# Reading the interface between a minibinder and an ACT domain protein

The target was an ACT domain protein from Bacillota, possibly one domain of a longer chain. Its binding site comprised an exposed strand, a neighbouring helix and nearby loops. The 65-residue minibinder paired its third strand with the target's strand and laid its second helix against the target's helix.

Target sequence: MEKINFYLINASIVPDIYKKVITAKSLLASGKAKSASQAAKMADISRSAYYKYKDAIFEYHGDDSSDTATINAKLMDNAGVLSSLMNELYKAGANVLSVNQSVPIHSVADVSVTVQIAEMTATKQELLNSIKEIDGVNSVVLS

Starting binder sequence: DEEVERLAEALRQGDTSFSFGGERIFLSRDRDGSITLILSSPLSSEDLQELVRLFEAVRRRLRAQ

Every structure and binding effect described here was computed, not measured. Each design was built from and compared with the baseline, the best binder up to that point. Replacement positions always refer to the binder.

## 1. Positions 16, 26, 35 and 37

The design combining T to I at position 16, F to Q at position 26, I to P at position 35 and L to I at position 37 was dropped, with far worse predicted binding. Binder I35 and L37 had formed backbone hydrogen bonds with target Q101 and V99, but now the binder could not be placed reliably. Proline lacks an amide hydrogen and may have broken the strand pairing, although its effect was not isolated.

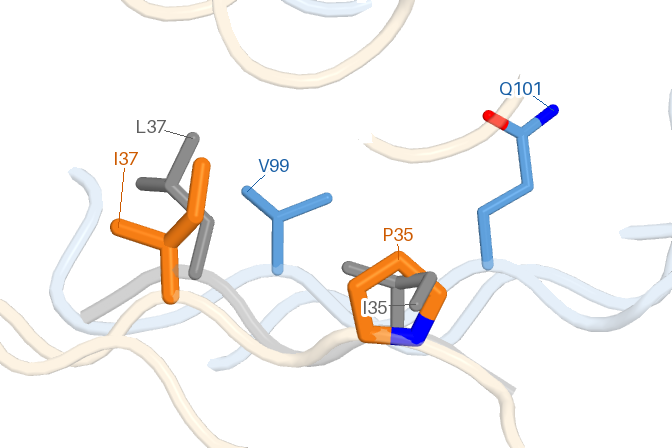
L to I at position 37 and I to P at position 35, with old side chains gray, new ones orange, and target V99 and Q101 blue. Here and below, any dashes link polar atoms that lie close in one sampled model; the text counts only contacts that most of the models share.

## 2. Position 39

L to Y at position 39 made predicted binding far weaker. This third-strand residue kept its backbone bond to target L97, and tyrosine added contact with target V96 and a hydrogen bond to its backbone. Binder S17, however, lost touch with target F6. The larger ring may have fitted poorly despite its new interactions.

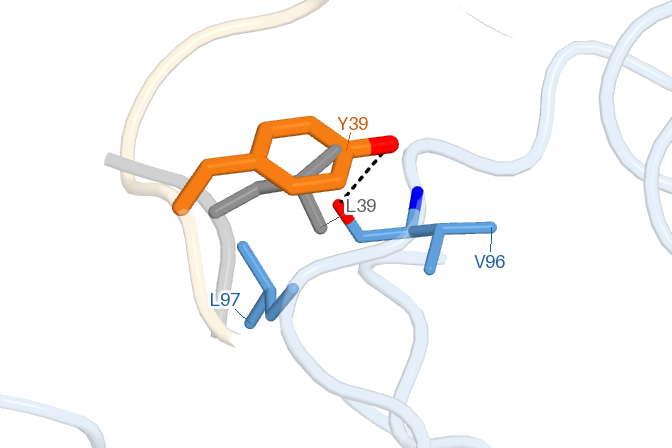
L to Y at position 39, beside target V96 and L97.

## 3. Position 39

With L to D at position 39, the target was predicted to be held more weakly. The backbone bond to target L97 survived, but the binder shifted, separating its S17 and F26 from target F6 and its R24 from target F58. A short, charged side chain was probably a poor substitute for hydrophobic leucine.

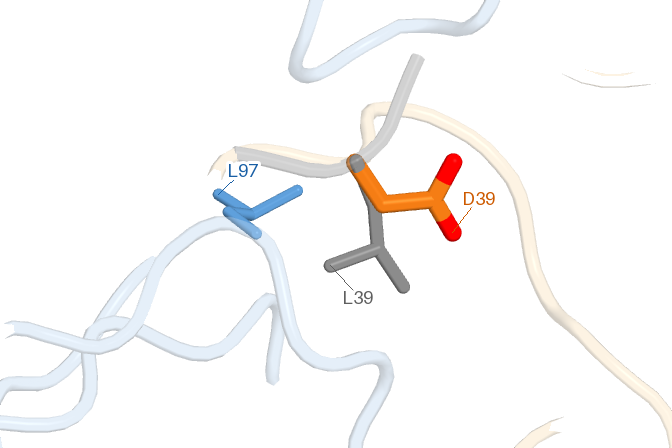
L to D at position 39, near target L97, with the old binder laid onto the new pose.

## 4. Positions 16, 39, 55 and 56

Following T to V at position 16, L to Q at position 39, F to Y at position 55 and E to T at position 56, the binder was expected to bind less tightly. Binder Q39, Y55 and S34 gained hydrogen bonds to target V96, Q101 and N100, respectively, while position 56 moved from target L82 to A79. The backbone bond between binder I35 and target Q101 disappeared. That loss may have outweighed the gains, but no single replacement could be blamed.

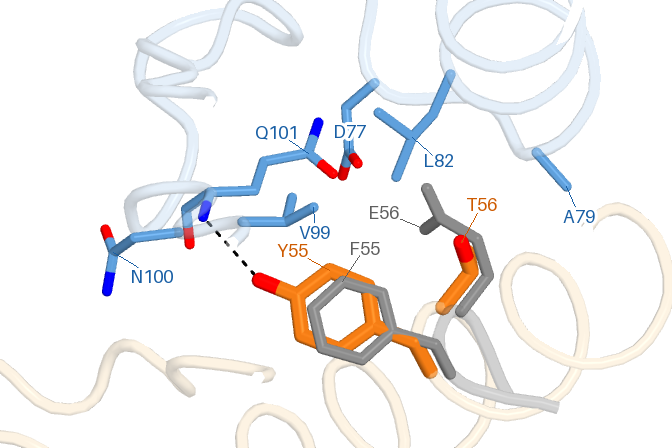
F to Y at position 55 and E to T at position 56, with target D77, A79, L82 and V99 through Q101.

## 5. Position 60

The design with R to F at position 60 brought neither gain nor loss in predicted binding. Arginine on the binder's second helix had formed a salt bridge with target D77, which phenylalanine only grazed. The bridge therefore seemed dispensable.

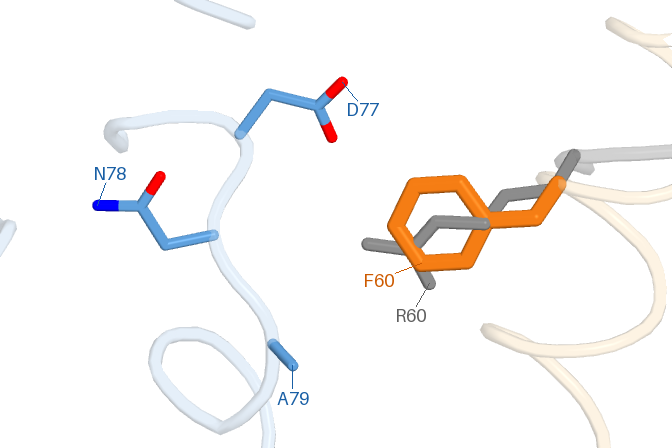
R to F at position 60, near target D77, N78 and A79.

## 6. Position 45

S to A at position 45 made little difference to modelled binding. Both small side chains rested against target Y90 from the start of the second helix, suggesting that the serine hydroxyl added little. Binder S17 lost its contact with target F6 at no evident cost.

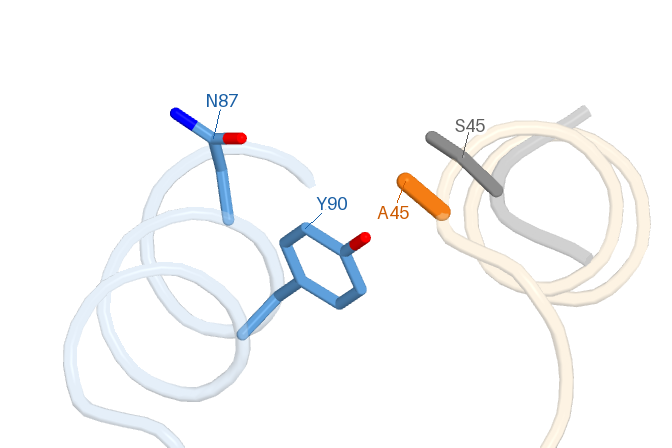
S to A at position 45, with target N87 and Y90.

## 7. Position 37

With L to I at position 37, the predicted hold on the target was about equally tight. Isoleucine preserved the backbone bond to target V99 and also nestled against that residue, while binder E56 lost contact with target L82. This replacement alone thus did not account for the outcome of design 1.

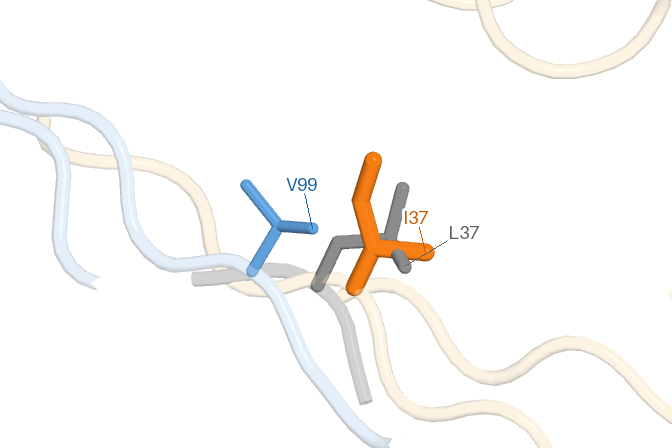
L to I at position 37, beside target V99.

## 8. Positions 13, 38, 48 and 56

After Q to N at position 13, I to F at position 38, L to F at position 48 and E to V at position 56, computed binding was less tight. Binder N13 hardly reached the target, position 38 exchanged target Y60 for S98, and position 56 exchanged target L82 for A79. Binder F48 kept target M86 and added Y90 and V96. These contacts did not clearly explain the decline.

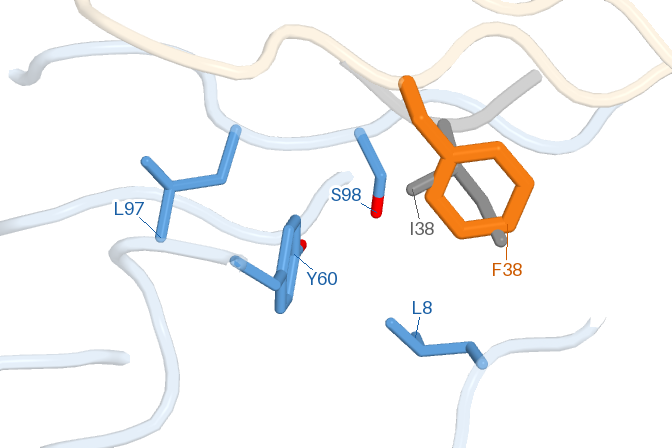
I to F at position 38, among target L8, Y60, L97 and S98.

## 9. Position 60

The design carrying R to L at position 60 came out level with the baseline in predicted binding. Leucine gave up the salt bridge to target D77 and found no lasting partner. Exposed salt bridges often contribute little because water competes for both charges, which may have applied here.

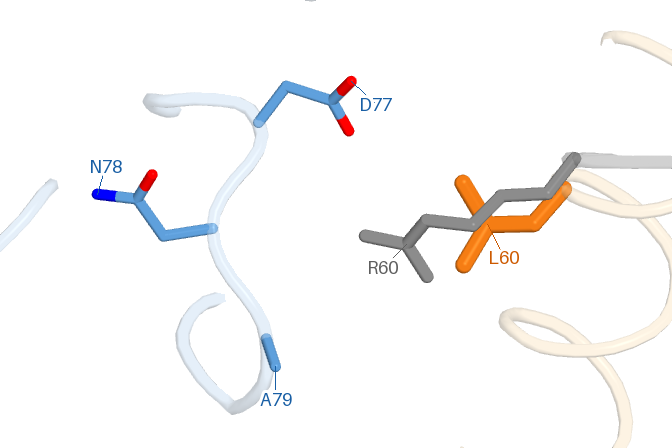
R to L at position 60, with target D77, N78 and A79.

## 10. Position 39

L to F at position 39 weakened predicted binding. The ring lay against target V96 and L97 and the backbone bond remained, while binder S17 parted from target F6. Since tyrosine had also done poorly, an aromatic ring appeared ill suited here, with or without a hydroxyl.

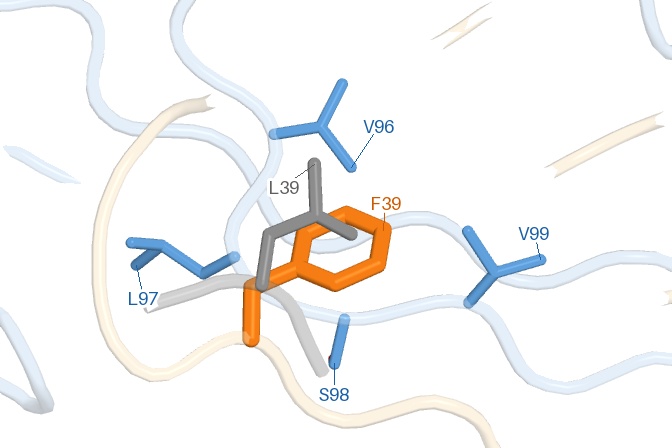
L to F at position 39, alongside target V96 through V99.

## 11. Position 38

With I to N at position 38, the target was expected to be held about as firmly as before. Isoleucine had leaned on target Y60, whereas asparagine only skimmed target H61, L97 and S98. Neighbouring side chains on a strand point in opposite directions, which may explain why position 38 tolerated a polar residue better than position 39.

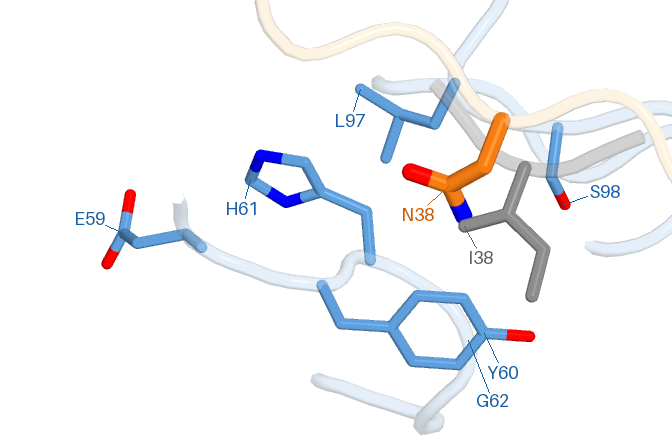
I to N at position 38, with target E59 through G62, L97 and S98.

## 12. Position 60

Following R to A at position 60, the binder was predicted to bind about as tightly as the baseline. Alanine made no stable target contact, and binder R59 lost its hydrogen bond to target Q101. Aromatic, aliphatic and very small side chains had now all stood in for this arginine without a clear penalty.

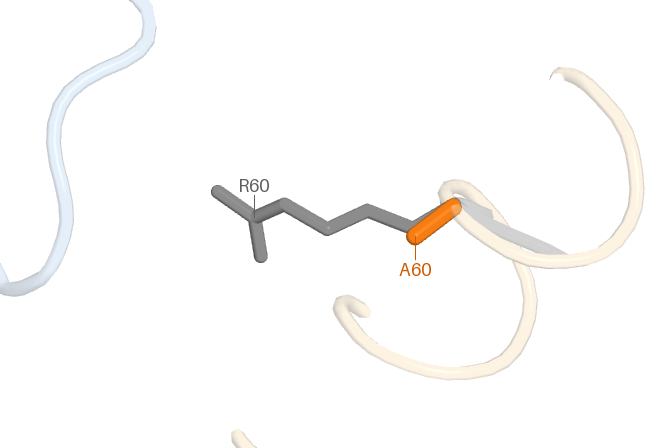
R to A at position 60, with the old binder laid onto the new pose and no target residue close enough to draw.

## 13. Position 26

The design with F to H at position 26 showed no real change in computed binding. On the second strand, histidine gave up phenylalanine's contact with target F6, and binder S17 and R24 lost target F6 and F58, respectively. This aromatic patch on the target therefore seemed to contribute little.

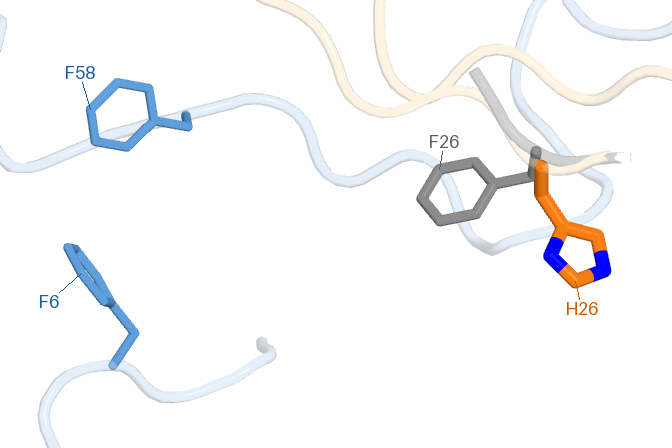
F to H at position 26, near target F6 and F58.

## 14. Positions 37, 39, 43 and 63

Together, L to Y at position 37, L to V at position 39, L to Y at position 43 and R to E at position 63 made modelled binding weaker. The backbone bonds to target V99 and L97 held, and loop position 43 still only brushed target Y90. Position 63, however, traded a salt bridge with target D77 for a like-charge pairing, and binder F55 and S17 lost target L82 and F6. Repulsion and disturbed packing were both plausible causes.

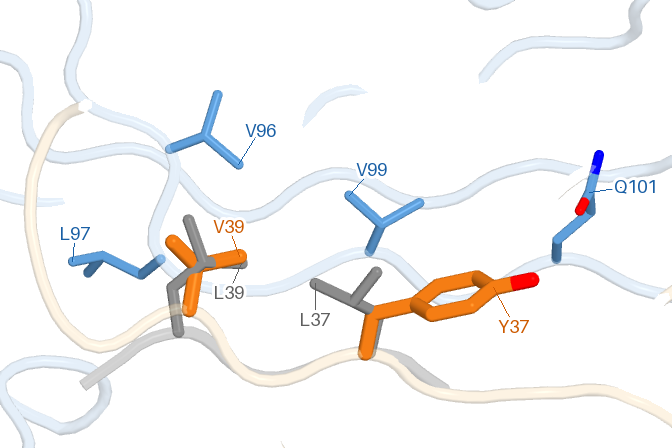
L to Y at position 37 and L to V at position 39, with target V96, L97, V99 and Q101.

## 15. Position 39

With L to E at position 39, the predicted grip on the target loosened. Glutamate touched target V96 and L97 and retained the backbone bond. Acidic and aromatic replacements had all kept that bond yet fared worse, suggesting that leucine's particular shape and hydrophobicity mattered, perhaps partly for the binder's own fold.

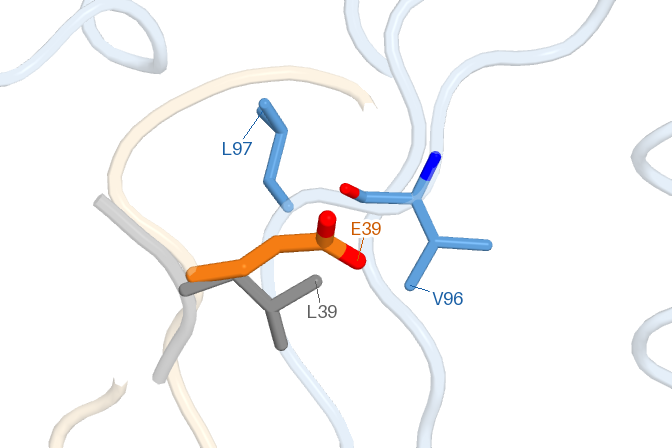
L to E at position 39, beside target V96 and L97.

## 16. Position 56

Following E to Q at position 56, the binder was predicted to bind more tightly, and it became the baseline. Glutamate on the second helix had placed a negative charge near target D77. Glutamine, similar in size but neutral, stayed against target L82 and added a hydrogen bond to target Q101, probably relieving repulsion without sacrificing fit. Threonine and valine had also removed the charge, but they lost target L82 and came with other replacements.

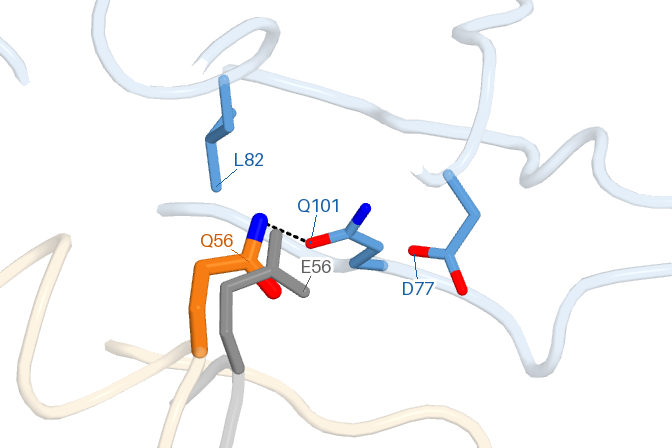
E to Q at position 56, with target D77, L82 and Q101.

## 17. Position 59

The design adding R to H at position 59 was kept as the new baseline, with better predicted binding. Histidine gave up arginine's salt bridge to target D77, and binder S34 lost contact with target S102. It still hydrogen-bonded to the backbone of target S102, now also bonded to the backbone of target Q101, and reached target V103. A compact ring may have suited the end of this strand better than a long, flexible side chain.

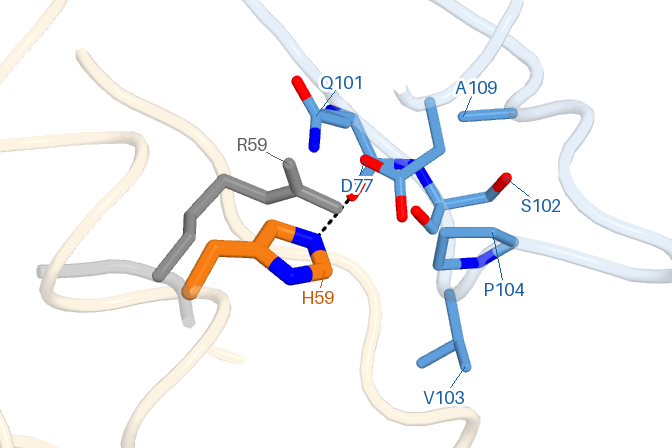
R to H at position 59, among target D77, Q101 through P104 and A109.

## 18. Positions 17, 37, 55 and 63

S to A at position 17, L to V at position 37, F to Y at position 55 and R to L at position 63 left predicted binding much the same, and were not carried forward. Binder A17 lost a marginal contact, V37 kept its strand pairing, and Y55 gained a hydrogen bond to target Q101 but lost V99. Binder L63 retained target V103 while giving up D77 and P104. Binder H59 lost its bonds to the target backbone, and binder V52 left target S83. Gains and losses may have cancelled.

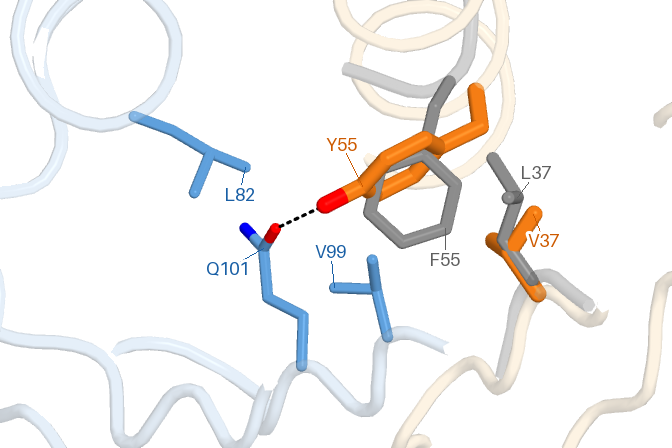
F to Y at position 55 and L to V at position 37, with target L82, V99 and Q101.

## 19. Positions 35, 45, 52 and 63

With I to L at position 35, S to E at position 45, V to I at position 52 and R to L at position 63, the target was predicted to be held more tightly, and all were kept. Binder L35 maintained the backbone bond to target Q101, and binder E45 stayed against target Y90. Binder I52 retained target L82 and M86 but not S83, while binder L63 kept only target V103.

Elsewhere, binder L37 settled against target V99, and binder H59 exchanged its bonds to the target backbone and its contact with target V103 for a hydrogen bond to the side chain of target Q101. Better hydrophobic packing was a possible explanation, but no replacement could be credited alone.

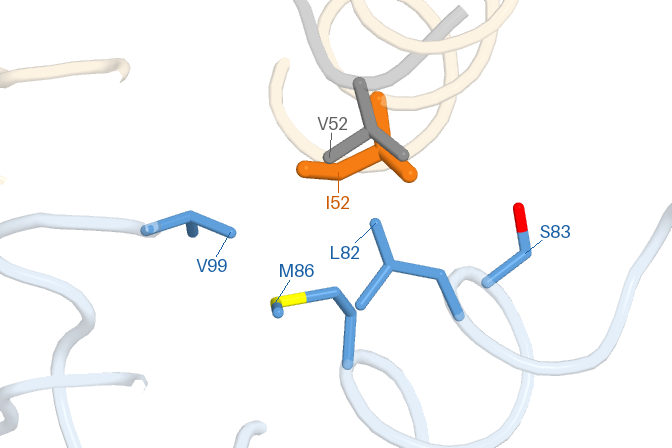
V to I at position 52, with target L82, S83, M86 and V99.

## What the target wanted from a binder

Design 19, which also carried Q56 and H59, was the best overall. Its interface was modelled with confidence, and its predicted binding was far better than that of the starting binder.

Final binder sequence: DEEVERLAEALRQGDTSFSFGGERIFLSRDRDGSLTLILSSPLSEEDLQELIRLFQAVHRRLLAQ

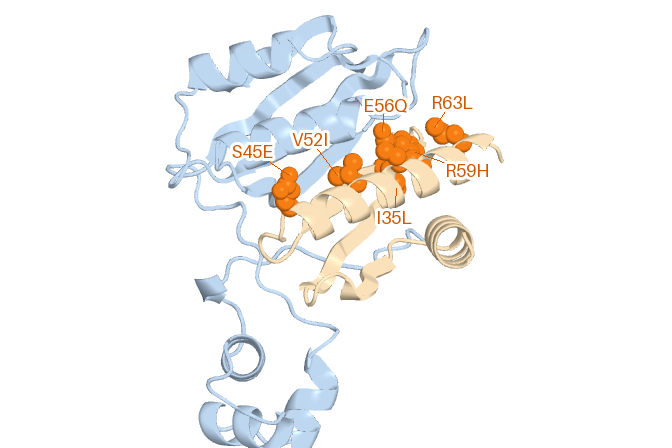
The final complex, with the target pale blue, the binder pale orange and side chains that differ from the start as orange spheres.

The predictions favored an intact strand pairing, joining the backbones of binder positions 35, 37 and 39 to target Q101, V99 and L97. Aliphatic side chains suited these positions, with leucine preferred at 39. Aromatic or acidic residues at 39 were best avoided, and proline at 35 was suspect.

Along the binder's second helix, the favored design set hydrophobic L48, I52 and F55 against the surface formed by target L82, M86 and V99. The clearest individual gains came from glutamine at 56 and histidine at 59, both polar side chains able to hydrogen-bond to target Q101. The predictions argued against negative charge near target D77, yet did not require a salt bridge to it. Binder positions 26, 38, 45 and especially 60 tolerated some change, and added contacts alone were no assurance of stronger predicted binding.